The target is a TOBE domain-containing protein from Flammeovirga.

Target sequence: MNRFTGIITRIDGQQNIHQLSIQLNDVSFRALIIDHEINPINFSVGDKVGVIFKDSEVFMGKDHIEHISIQNQVSGVIKNIEIGDVLSRVFLETSIGMVSSLISSSSVKRLDFKKGEKACAFIKTNEIILEKI

Starting antibody Fv, numbered sequentially along each chain: VH: EVKLLESGGGLVQPGGSLKLSCAASGFTFSHYMMNWVRQAPGKGLEWIGEINQASTIINYTPSLKDKFIISRDNAKNTLYLQMIKVRSEDTALYYCVRENVAQNALASWGQGTLVTVSA VL: QAVVTQESALTTSPGETVTLTCRSSTGAITDVFGINWVQEKPDHLFTGLIGGTSTRIPGVPARFSGSLIGDKAALTITGAQTEDEAIYFCALYHDKHWVFGGGTKLTVL

In silico complex, binder last:
Amino acid sequence: MNRFTGIITRIDGQQNIHQLSIQLNDVSFRALIIDHEINPINFSVGDKVGVIFKDSEVFMGKDHIEHISIQNQVSGVIKNIEIGDVLSRVFLETSIGMVSSLISSSSVKRLDFKKGEKACAFIKTNEIILEKI
Amino acid sequence: EVKLLESGGGLVQPGGSLKLSCAASGFTFSHYMMNWVRQAPGKGLEWIGEINQASTIINYTPSLKDKFIISRDNAKNTLYLQMIKVRSEDTALYYCVRENVAQNALASWGQGTLVTVSA
Amino acid sequence: QAVVTQESALTTSPGETVTLTCRSSTGAITDVFGINWVQEKPDHLFTGLIGGTSTRIPGVPARFSGSLIGDKAALTITGAQTEDEAIYFCALYHDKHWVFGGGTKLTVL
Repeated sequence: MNRFTGIITRIDGQQNIHQLSIQLNDVSFRALIIDHEINPINFSVGDKVGVIFKDSEVFMGKDHIEHISIQNQVSGVIKNIEIGDVLSRVFLETSIGMVSSLISSSSVKRLDFKKGEKACAFIKTNEIILEKI
Repeated sequence: EVKLLESGGGLVQPGGSLKLSCAASGFTFSHYMMNWVRQAPGKGLEWIGEINQASTIINYTPSLKDKFIISRDNAKNTLYLQMIKVRSEDTALYYCVRENVAQNALASWGQGTLVTVSA
Repeated sequence: QAVVTQESALTTSPGETVTLTCRSSTGAITDVFGINWVQEKPDHLFTGLIGGTSTRIPGVPARFSGSLIGDKAALTITGAQTEDEAIYFCALYHDKHWVFGGGTKLTVL
């Protein structure tokens, strides 16, 4: 589980669907909120919020990708890799902190991920859970 | 390397005013919330307040709300603390602190500037 | 306003594990984003260690970890080193402001 804090800087959208912009140090995250469990009226620009996403929802790549619909891209350096038979956990040291990703071990081998190398973490906007602090 | 350099401290009489500055370098100043913290002689730390990136949200310790004004100038990479009608209990080292919002952390600290309030 | 309480002093030895605690007058500290640990070395050299209760600030040694233990927040130093001799402050973020504890002086002999 990845857990960070951010400041809401912008709220876009109307009615039941909102996109929030959230500043985490040097990185601006986007989160998609659909009105069912968390009312967008309870979030305001300037609020500190928990920013939570599962490590199983983090994709990994070698670099930032411009031609992809995933808005949340965080670059860093691979700090550690826990290799399993089927799944591996990659720890990426970034400007927002340590980001954990759970991906297939075959992907780790195919992409040749190694400690000390640069990589990028990708998180879809609808996989972000916000928690009011 | 993150650097925070406070200045503007010194000797001030009770009832006087003083404006402290903090020059920031080694990071994109406009991306970070900034804080002031003080430490009176022989005492622990007291958080004064915070200011967000755009100066639209400024929070203070409730008991200090009318004693200080926090501001920032992102074009000059400078944080400010205006002290109003100082009293002897305001004698302290005053620290500029960069907040790492992602960790909700008072992460990087300056060396402090000493304010001495003397009758 | 909350009062935050810490041990006044602790002593440990190089290589040992030591745990510092932080308690709030407002009740049990739950899993909140708001616990901070800050190190003070001579002369007034302050460095953040832990934010968000358990999140190490980038660049902080892995021997420092934050957690909740019972109704308290805790800073654990696993394999203490002589350079860890310092004063350690915790801070609680609550209702849009920080409240510091009195600090714990850690001696490493």

All structures and binding effects here are computed predictions, with no experimental measurement behind them.

What does heavy Asn52→Phe do in CDR-H2? The mutant ranks far lower than the starting design, which remains the template, the best design so far. Asn52 has no steady contact with the target, yet with Phe the complex cannot be modelled with confidence. The ring may be too bulky here, but no contacts are available to confirm that.

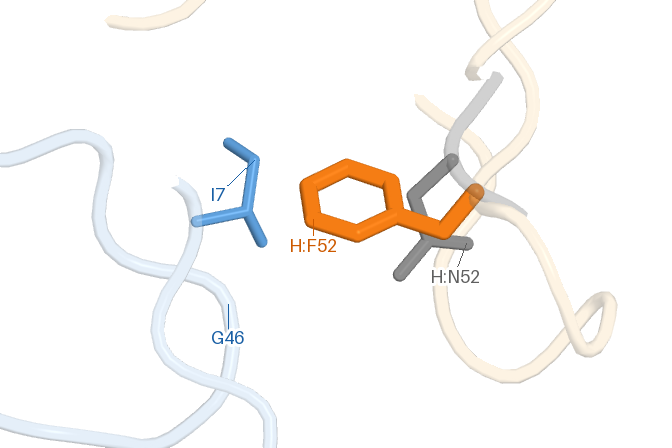
Heavy Asn52→Phe near target Ile7 and Gly46, with the old side chain gray, the new one orange and target residues blue. The close-ups each come from a single predicted structure, whose polar contacts are dashed; some don't hold up in repeat predictions, and the text doesn't count them.

How does the pair light Phe33→Thr and light Tyr93→Glu fare? It is predicted to impair binding and is dropped. In CDR-L1, Phe33 covers target Arg3, Gly50, Ile52, Glu131 and Ile133, whereas Thr makes no steady contact. In CDR-L3, Tyr93 rests against target Lys48, which Glu hardly reaches despite its opposite charge. Losing either ring could be responsible.

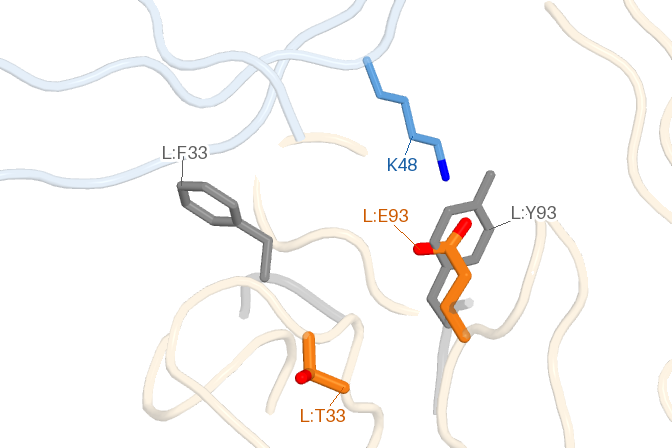
Light Phe33→Thr and Tyr93→Glu with target Lys48, the old binder laid onto the new pose.

What about heavy Ala102→Tyr together with light Asp31→Tyr? This mutant ranks far lower, and the template stays. Ala102, in CDR-H3, nestles against target Leu24 and Ile96 while its backbone hydrogen-bonds to Thr5 and Asn25; Asp31, in CDR-L1, has no steady partner. No reliable pose emerges for the mutant. Crowding at 102 is plausible, though the substitutions cannot be separated.

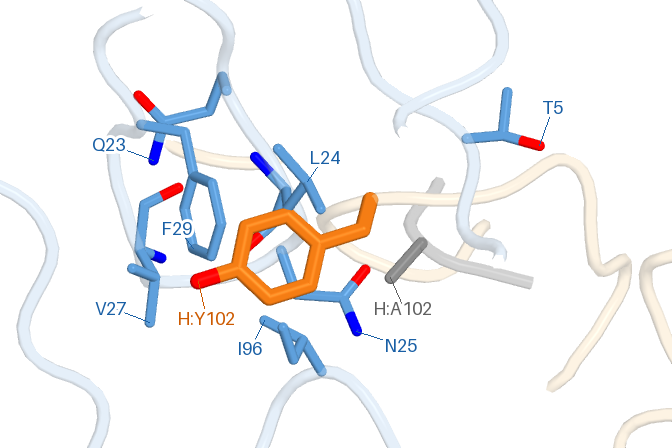
Heavy Ala102→Tyr near target Thr5, Leu24, Asn25 and Ile96, the mutant laid onto the earlier pose.

Where does light Tyr93→Trp lead? Predicted affinity is higher, and the mutant becomes the template. Trp keeps the contact with target Lys48 and extends to Ile133, its broader ring probably spanning the lysine's hydrocarbon stem and the isoleucine. Elsewhere, heavy Gln53 gains contacts with target Gln23 and Asn25, while heavy His31 loses its hydrogen bond to Asp26.

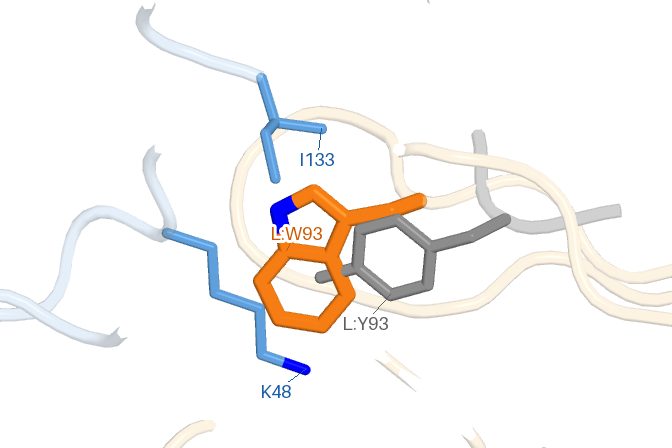
Light Tyr93→Trp with target Lys48 and Ile133.

And light Trp93→Gln? The mutant is predicted to bind far more weakly, so Trp stays. Gln holds neither target Lys48 nor Ile133, the pose shifts, and the salt bridge from heavy Glu50 to Lys48 disappears. A flexible polar side chain seems a poor replacement for a ring that may steady the whole arrangement.

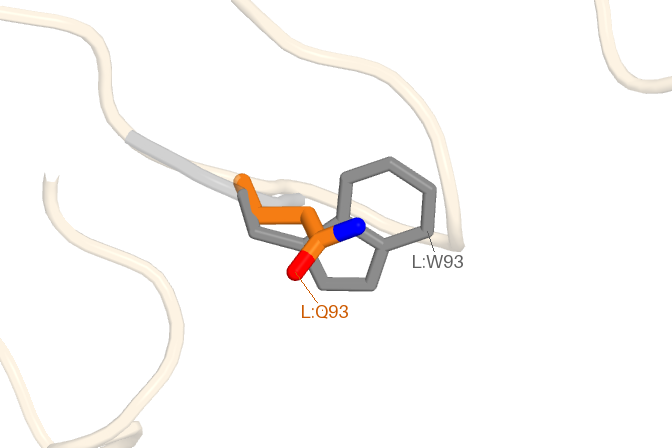
Light Trp93→Gln, the old binder laid onto the new pose, with no target residue near enough to draw.

What follows from light Phe33→Ile? It is expected to reduce affinity and is not kept. Phe lies across target Arg3, Gly50, Ile52 and Ile133, while Ile only grazes Ile133. Both are hydrophobic, so the difference probably lies in the ring's reach and flat shape.

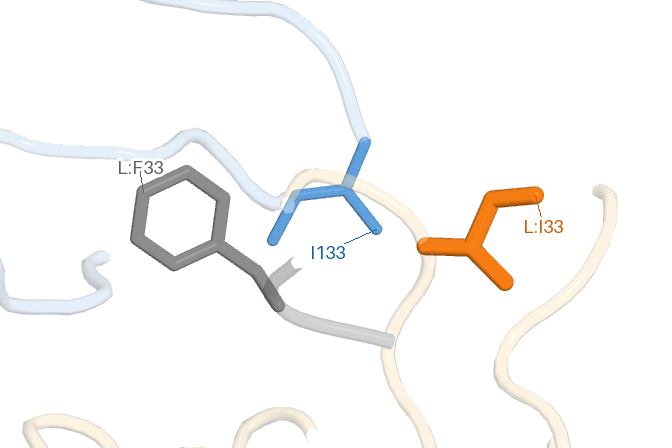
Light Phe33→Ile with target Ile133, the old binder laid onto the new pose.

What happens in CDR-H3 with heavy Val101→Ile and heavy Ala107→Glu? The pair is predicted to improve binding, and both enter the template. Ile keeps Val's backbone hydrogen bond to target Asn25 and adds packing against Thr5, Gly6, Ile7, Leu24, Asn25 and Lys48. Heavy Asn100 and light Lys96 also gain hydrogen bonds, to target Asn25 and Ser44 respectively. Neither Ala nor Glu at 107 steadily touches the target, so a fuller fit at 101 is a tempting explanation, but this pair cannot establish it.

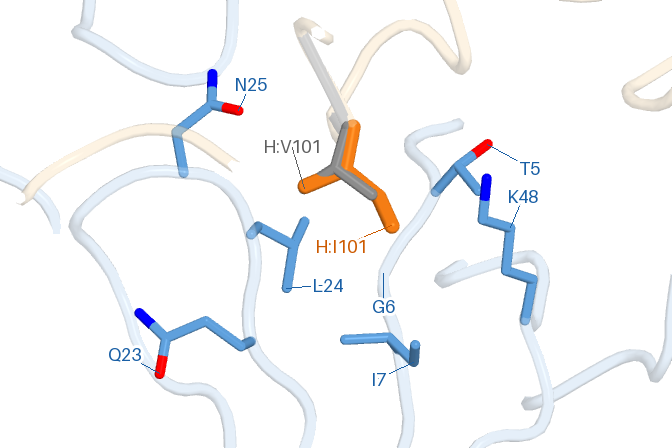
Heavy Val101→Ile among target Thr5, Gly6, Ile7, Leu24, Asn25 and Lys48.

Does heavy Ile101→Leu make a difference? Predicted affinity is about the same, and Ile stays. Leu retains target Gly6, Ile7, Lys48 and the backbone bond to Asn25, but gives up packing against Thr5, Leu24 and Asn25. A new salt bridge from light Lys96 to target Asp47 may compensate, or the exact branching may matter little.

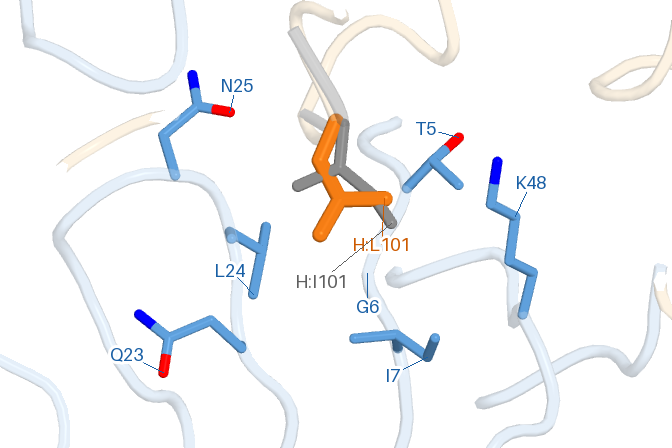
Heavy Ile101→Leu among target Thr5, Gly6, Ile7, Leu24, Asn25 and Lys48.

What comes of heavy Tyr32→Ser with heavy Glu99→Asp? The mutant ranks lower and is set aside. In CDR-H1, Ser loses the contact that Tyr makes with target Asn25. In CDR-H3, Asp preserves the salt bridge to target Lys48, although its shorter reach could strain it. The missing ring is the more visible loss, but either substitution may contribute.

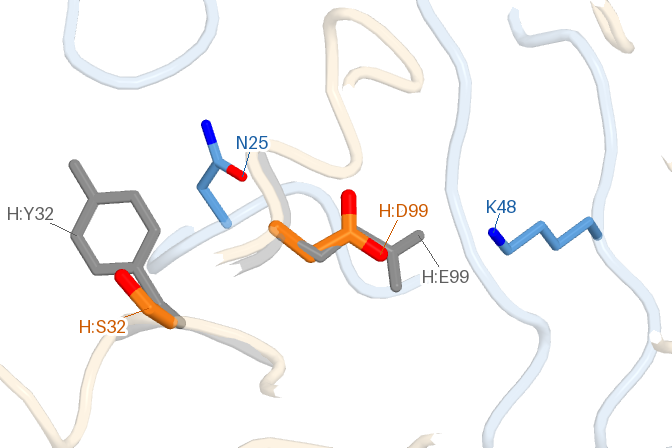
Heavy Glu99→Asp and Tyr32→Ser with target Asn25 and Lys48.

How is light Asp31→Trp received? It is predicted to impair binding, leaving the template unchanged. Asp31 by now touches target Ile133; Trp instead lies against Arg3, Gly50 and Ile52. Light Lys96 also exchanges a hydrogen bond to target Val45 for a salt bridge to Asp47. These contacts do not clearly explain the decline, though Trp may compete for the surface that light Phe33 already covers.

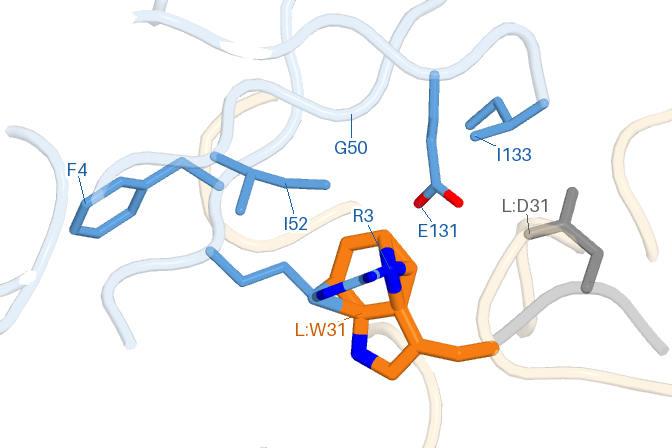
Light Asp31→Trp near target Arg3, Gly50, Ile52 and Ile133.

What is the effect of heavy Ala102→Gly? Predicted affinity is lower, so Ala remains. The backbone hydrogen bonds to target Thr5 and Asn25 survive, but contact with Leu24 and Ile96 goes with the methyl group. Gly probably leaves a small gap and may also loosen the loop.

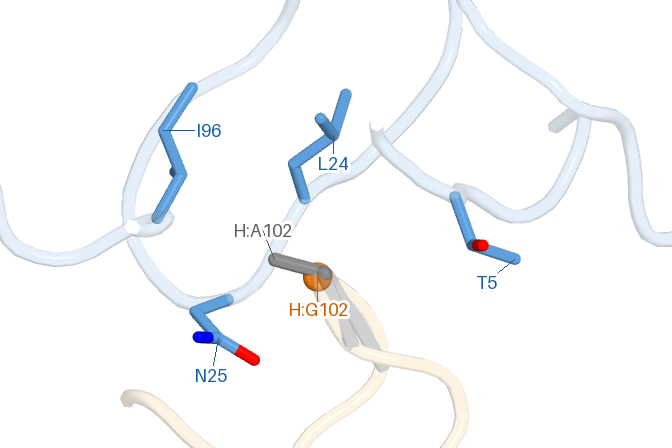
Heavy Ala102→Gly with target Thr5, Leu24, Asn25 and Ile96.

How does heavy Asn104→Leu, also in CDR-H3, compare? It is expected to enhance affinity and joins the template. Asn touches target Thr5 and hydrogen-bonds to Lys48; Leu gives up that bond, keeps Thr5 and reaches Ile133. Covering nonpolar surface seems worth more here, perhaps because heavy Glu50 and Glu99 already satisfy the lysine's charge.

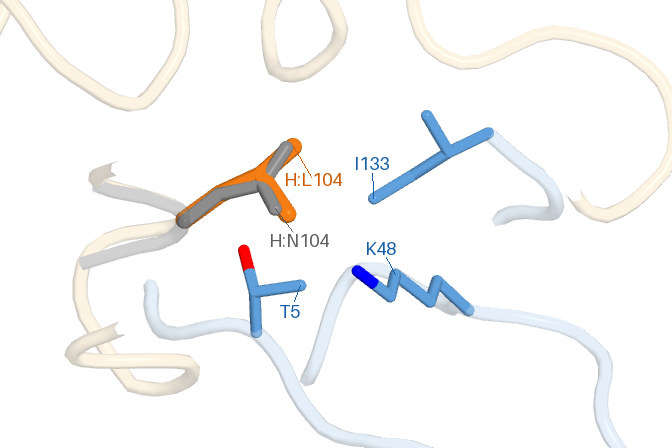
Heavy Asn104→Leu with target Thr5, Lys48 and Ile133.

What does heavy Ile101→Asn bring? The mutant ranks about level with the template, which keeps Ile. The broad packing disappears, but the Asn side chain hydrogen-bonds to the backbone of target Gln23 and Asn25, while its own backbone bonds to Thr5 and Asn25. Heavy Ala102 and Leu104 gain backbone bonds to Thr5 too. Well-placed polar bonds can apparently stand in for hydrophobic contact here.

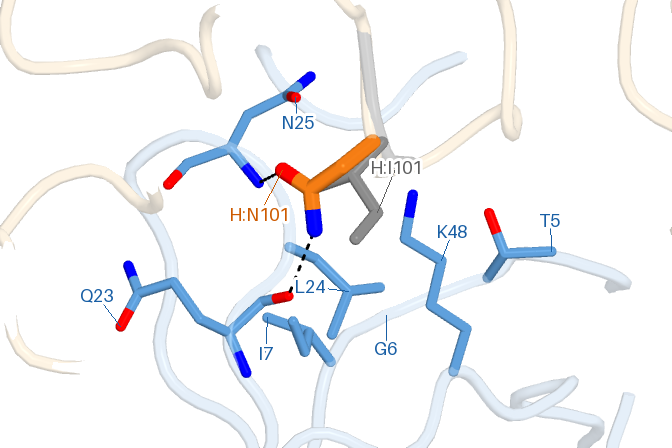
Heavy Ile101→Asn among target Thr5, Ile7, Gln23, Leu24 and Asn25.

What if heavy Ile101→Val is combined with light Asp31→Ile? The mutant is predicted to bind more weakly, and neither substitution is kept. Val preserves the backbone bond to target Asn25 but loses Thr5 and Ile7. Ile31 merely brushes target Arg3 in place of Asp's contact with Ile133, and light Phe33 loses Arg3. Either position could account for the drop.

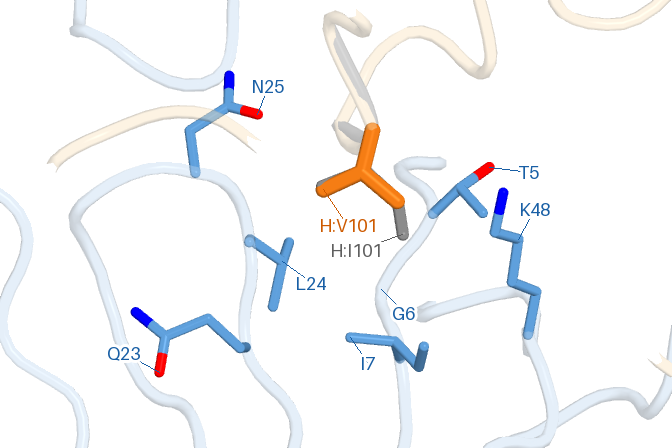
Heavy Ile101→Val among target Thr5, Gly6, Ile7, Leu24, Asn25 and Lys48.

Where do heavy Ala102→Ser and light Phe33→Val leave things? Predicted affinity is essentially unchanged, and the template stands. Ser keeps the backbone bond to target Thr5, fits against Leu24 and Ile96, and uses its hydroxyl to bond with Asn25 and the Ile96 backbone. Val33 loses all of Phe's steady contacts. Since Ile at 33 ranks lower on its own, a gain from Ser may be offsetting a loss from Val, though neither is tested alone.

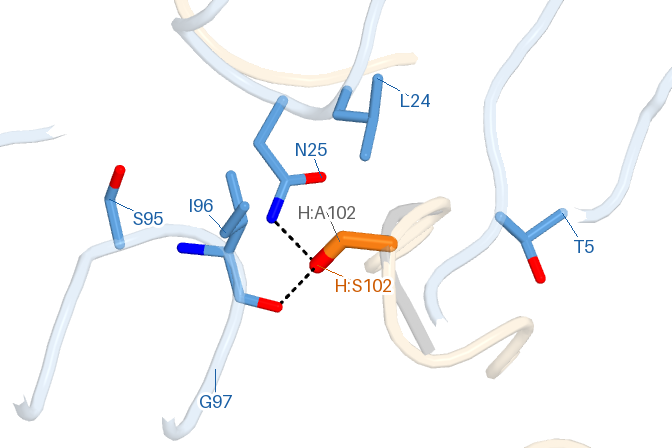
Heavy Ala102→Ser with target Thr5, Leu24, Asn25 and Ile96.

What do light Val32→Leu and light Gly34→Ser do in CDR-L1? The mutant ranks about the same and is not adopted. Before and after, position 32 only skims target Arg3 and position 34 only skims Ile133. Both seem peripheral enough to tolerate slightly larger side chains.

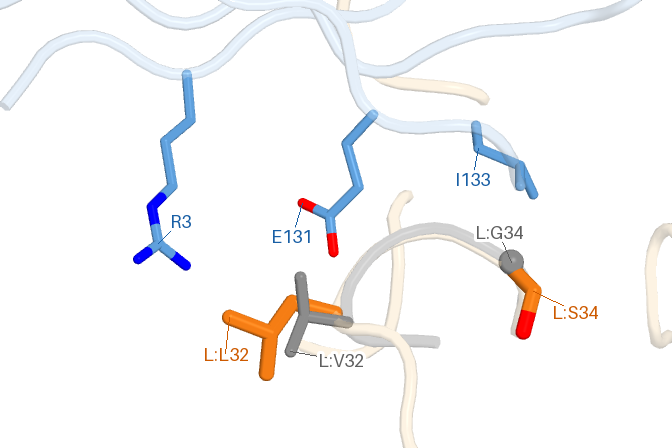
Light Val32→Leu and Gly34→Ser near target Arg3, Glu131 and Ile133.

The best design overall carries heavy Val101→Ile, Asn104→Leu and Ala107→Glu with light Tyr93→Trp. It ranks far higher than the start, and its interface is modelled with confidence.

Final sequence: VH: EVKLLESGGGLVQPGGSLKLSCAASGFTFSHYMMNWVRQAPGKGLEWIGEINQASTIINYTPSLKDKFIISRDNAKNTLYLQMIKVRSEDTALYYCVRENIAQLALESWGQGTLVTVSA VL: QAVVTQESALTTSPGETVTLTCRSSTGAITDVFGINWVQEKPDHLFTGLIGGTSTRIPGVPARFSGSLIGDKAALTITGAQTEDEAIYFCALWHDKHWVFGGGTKLTVL

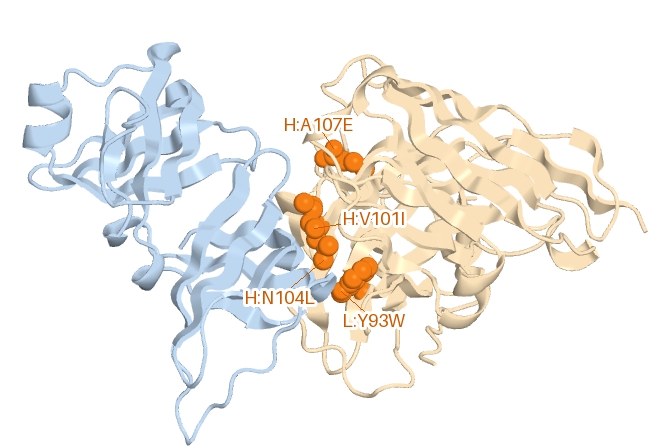
The whole final complex, with the target pale blue, the binder pale orange and the side chains that differ from the start as orange spheres.

What, then, does this target want? The predictions favor a CDR-H3 that fits closely against target Thr5 to Ile7, Leu24 and Asn25, secured by backbone hydrogen bonds from heavy 101 and 102. Heavy 101 can use either the packing of Ile or Leu or the hydrogen bonds of Asn. Heavy 102 suits a small side chain, Ala or possibly Ser, over Gly.

Around target Lys48, the favored design places acidic heavy Glu50 and Glu99 at the charge and light Trp93 alongside. That Trp, heavy Leu104 and light Phe33 together cover target Ile133, with Phe33 extending to Arg3, Gly50 and Ile52.

The predictions argue against polar replacements at light 93, against Phe at heavy 52 and, less certainly, against bulk at heavy 102 or large hydrophobic residues at light 31. Shrinking light Phe33 without compensation, or heavy Tyr32 and Glu99 together, is also disfavored.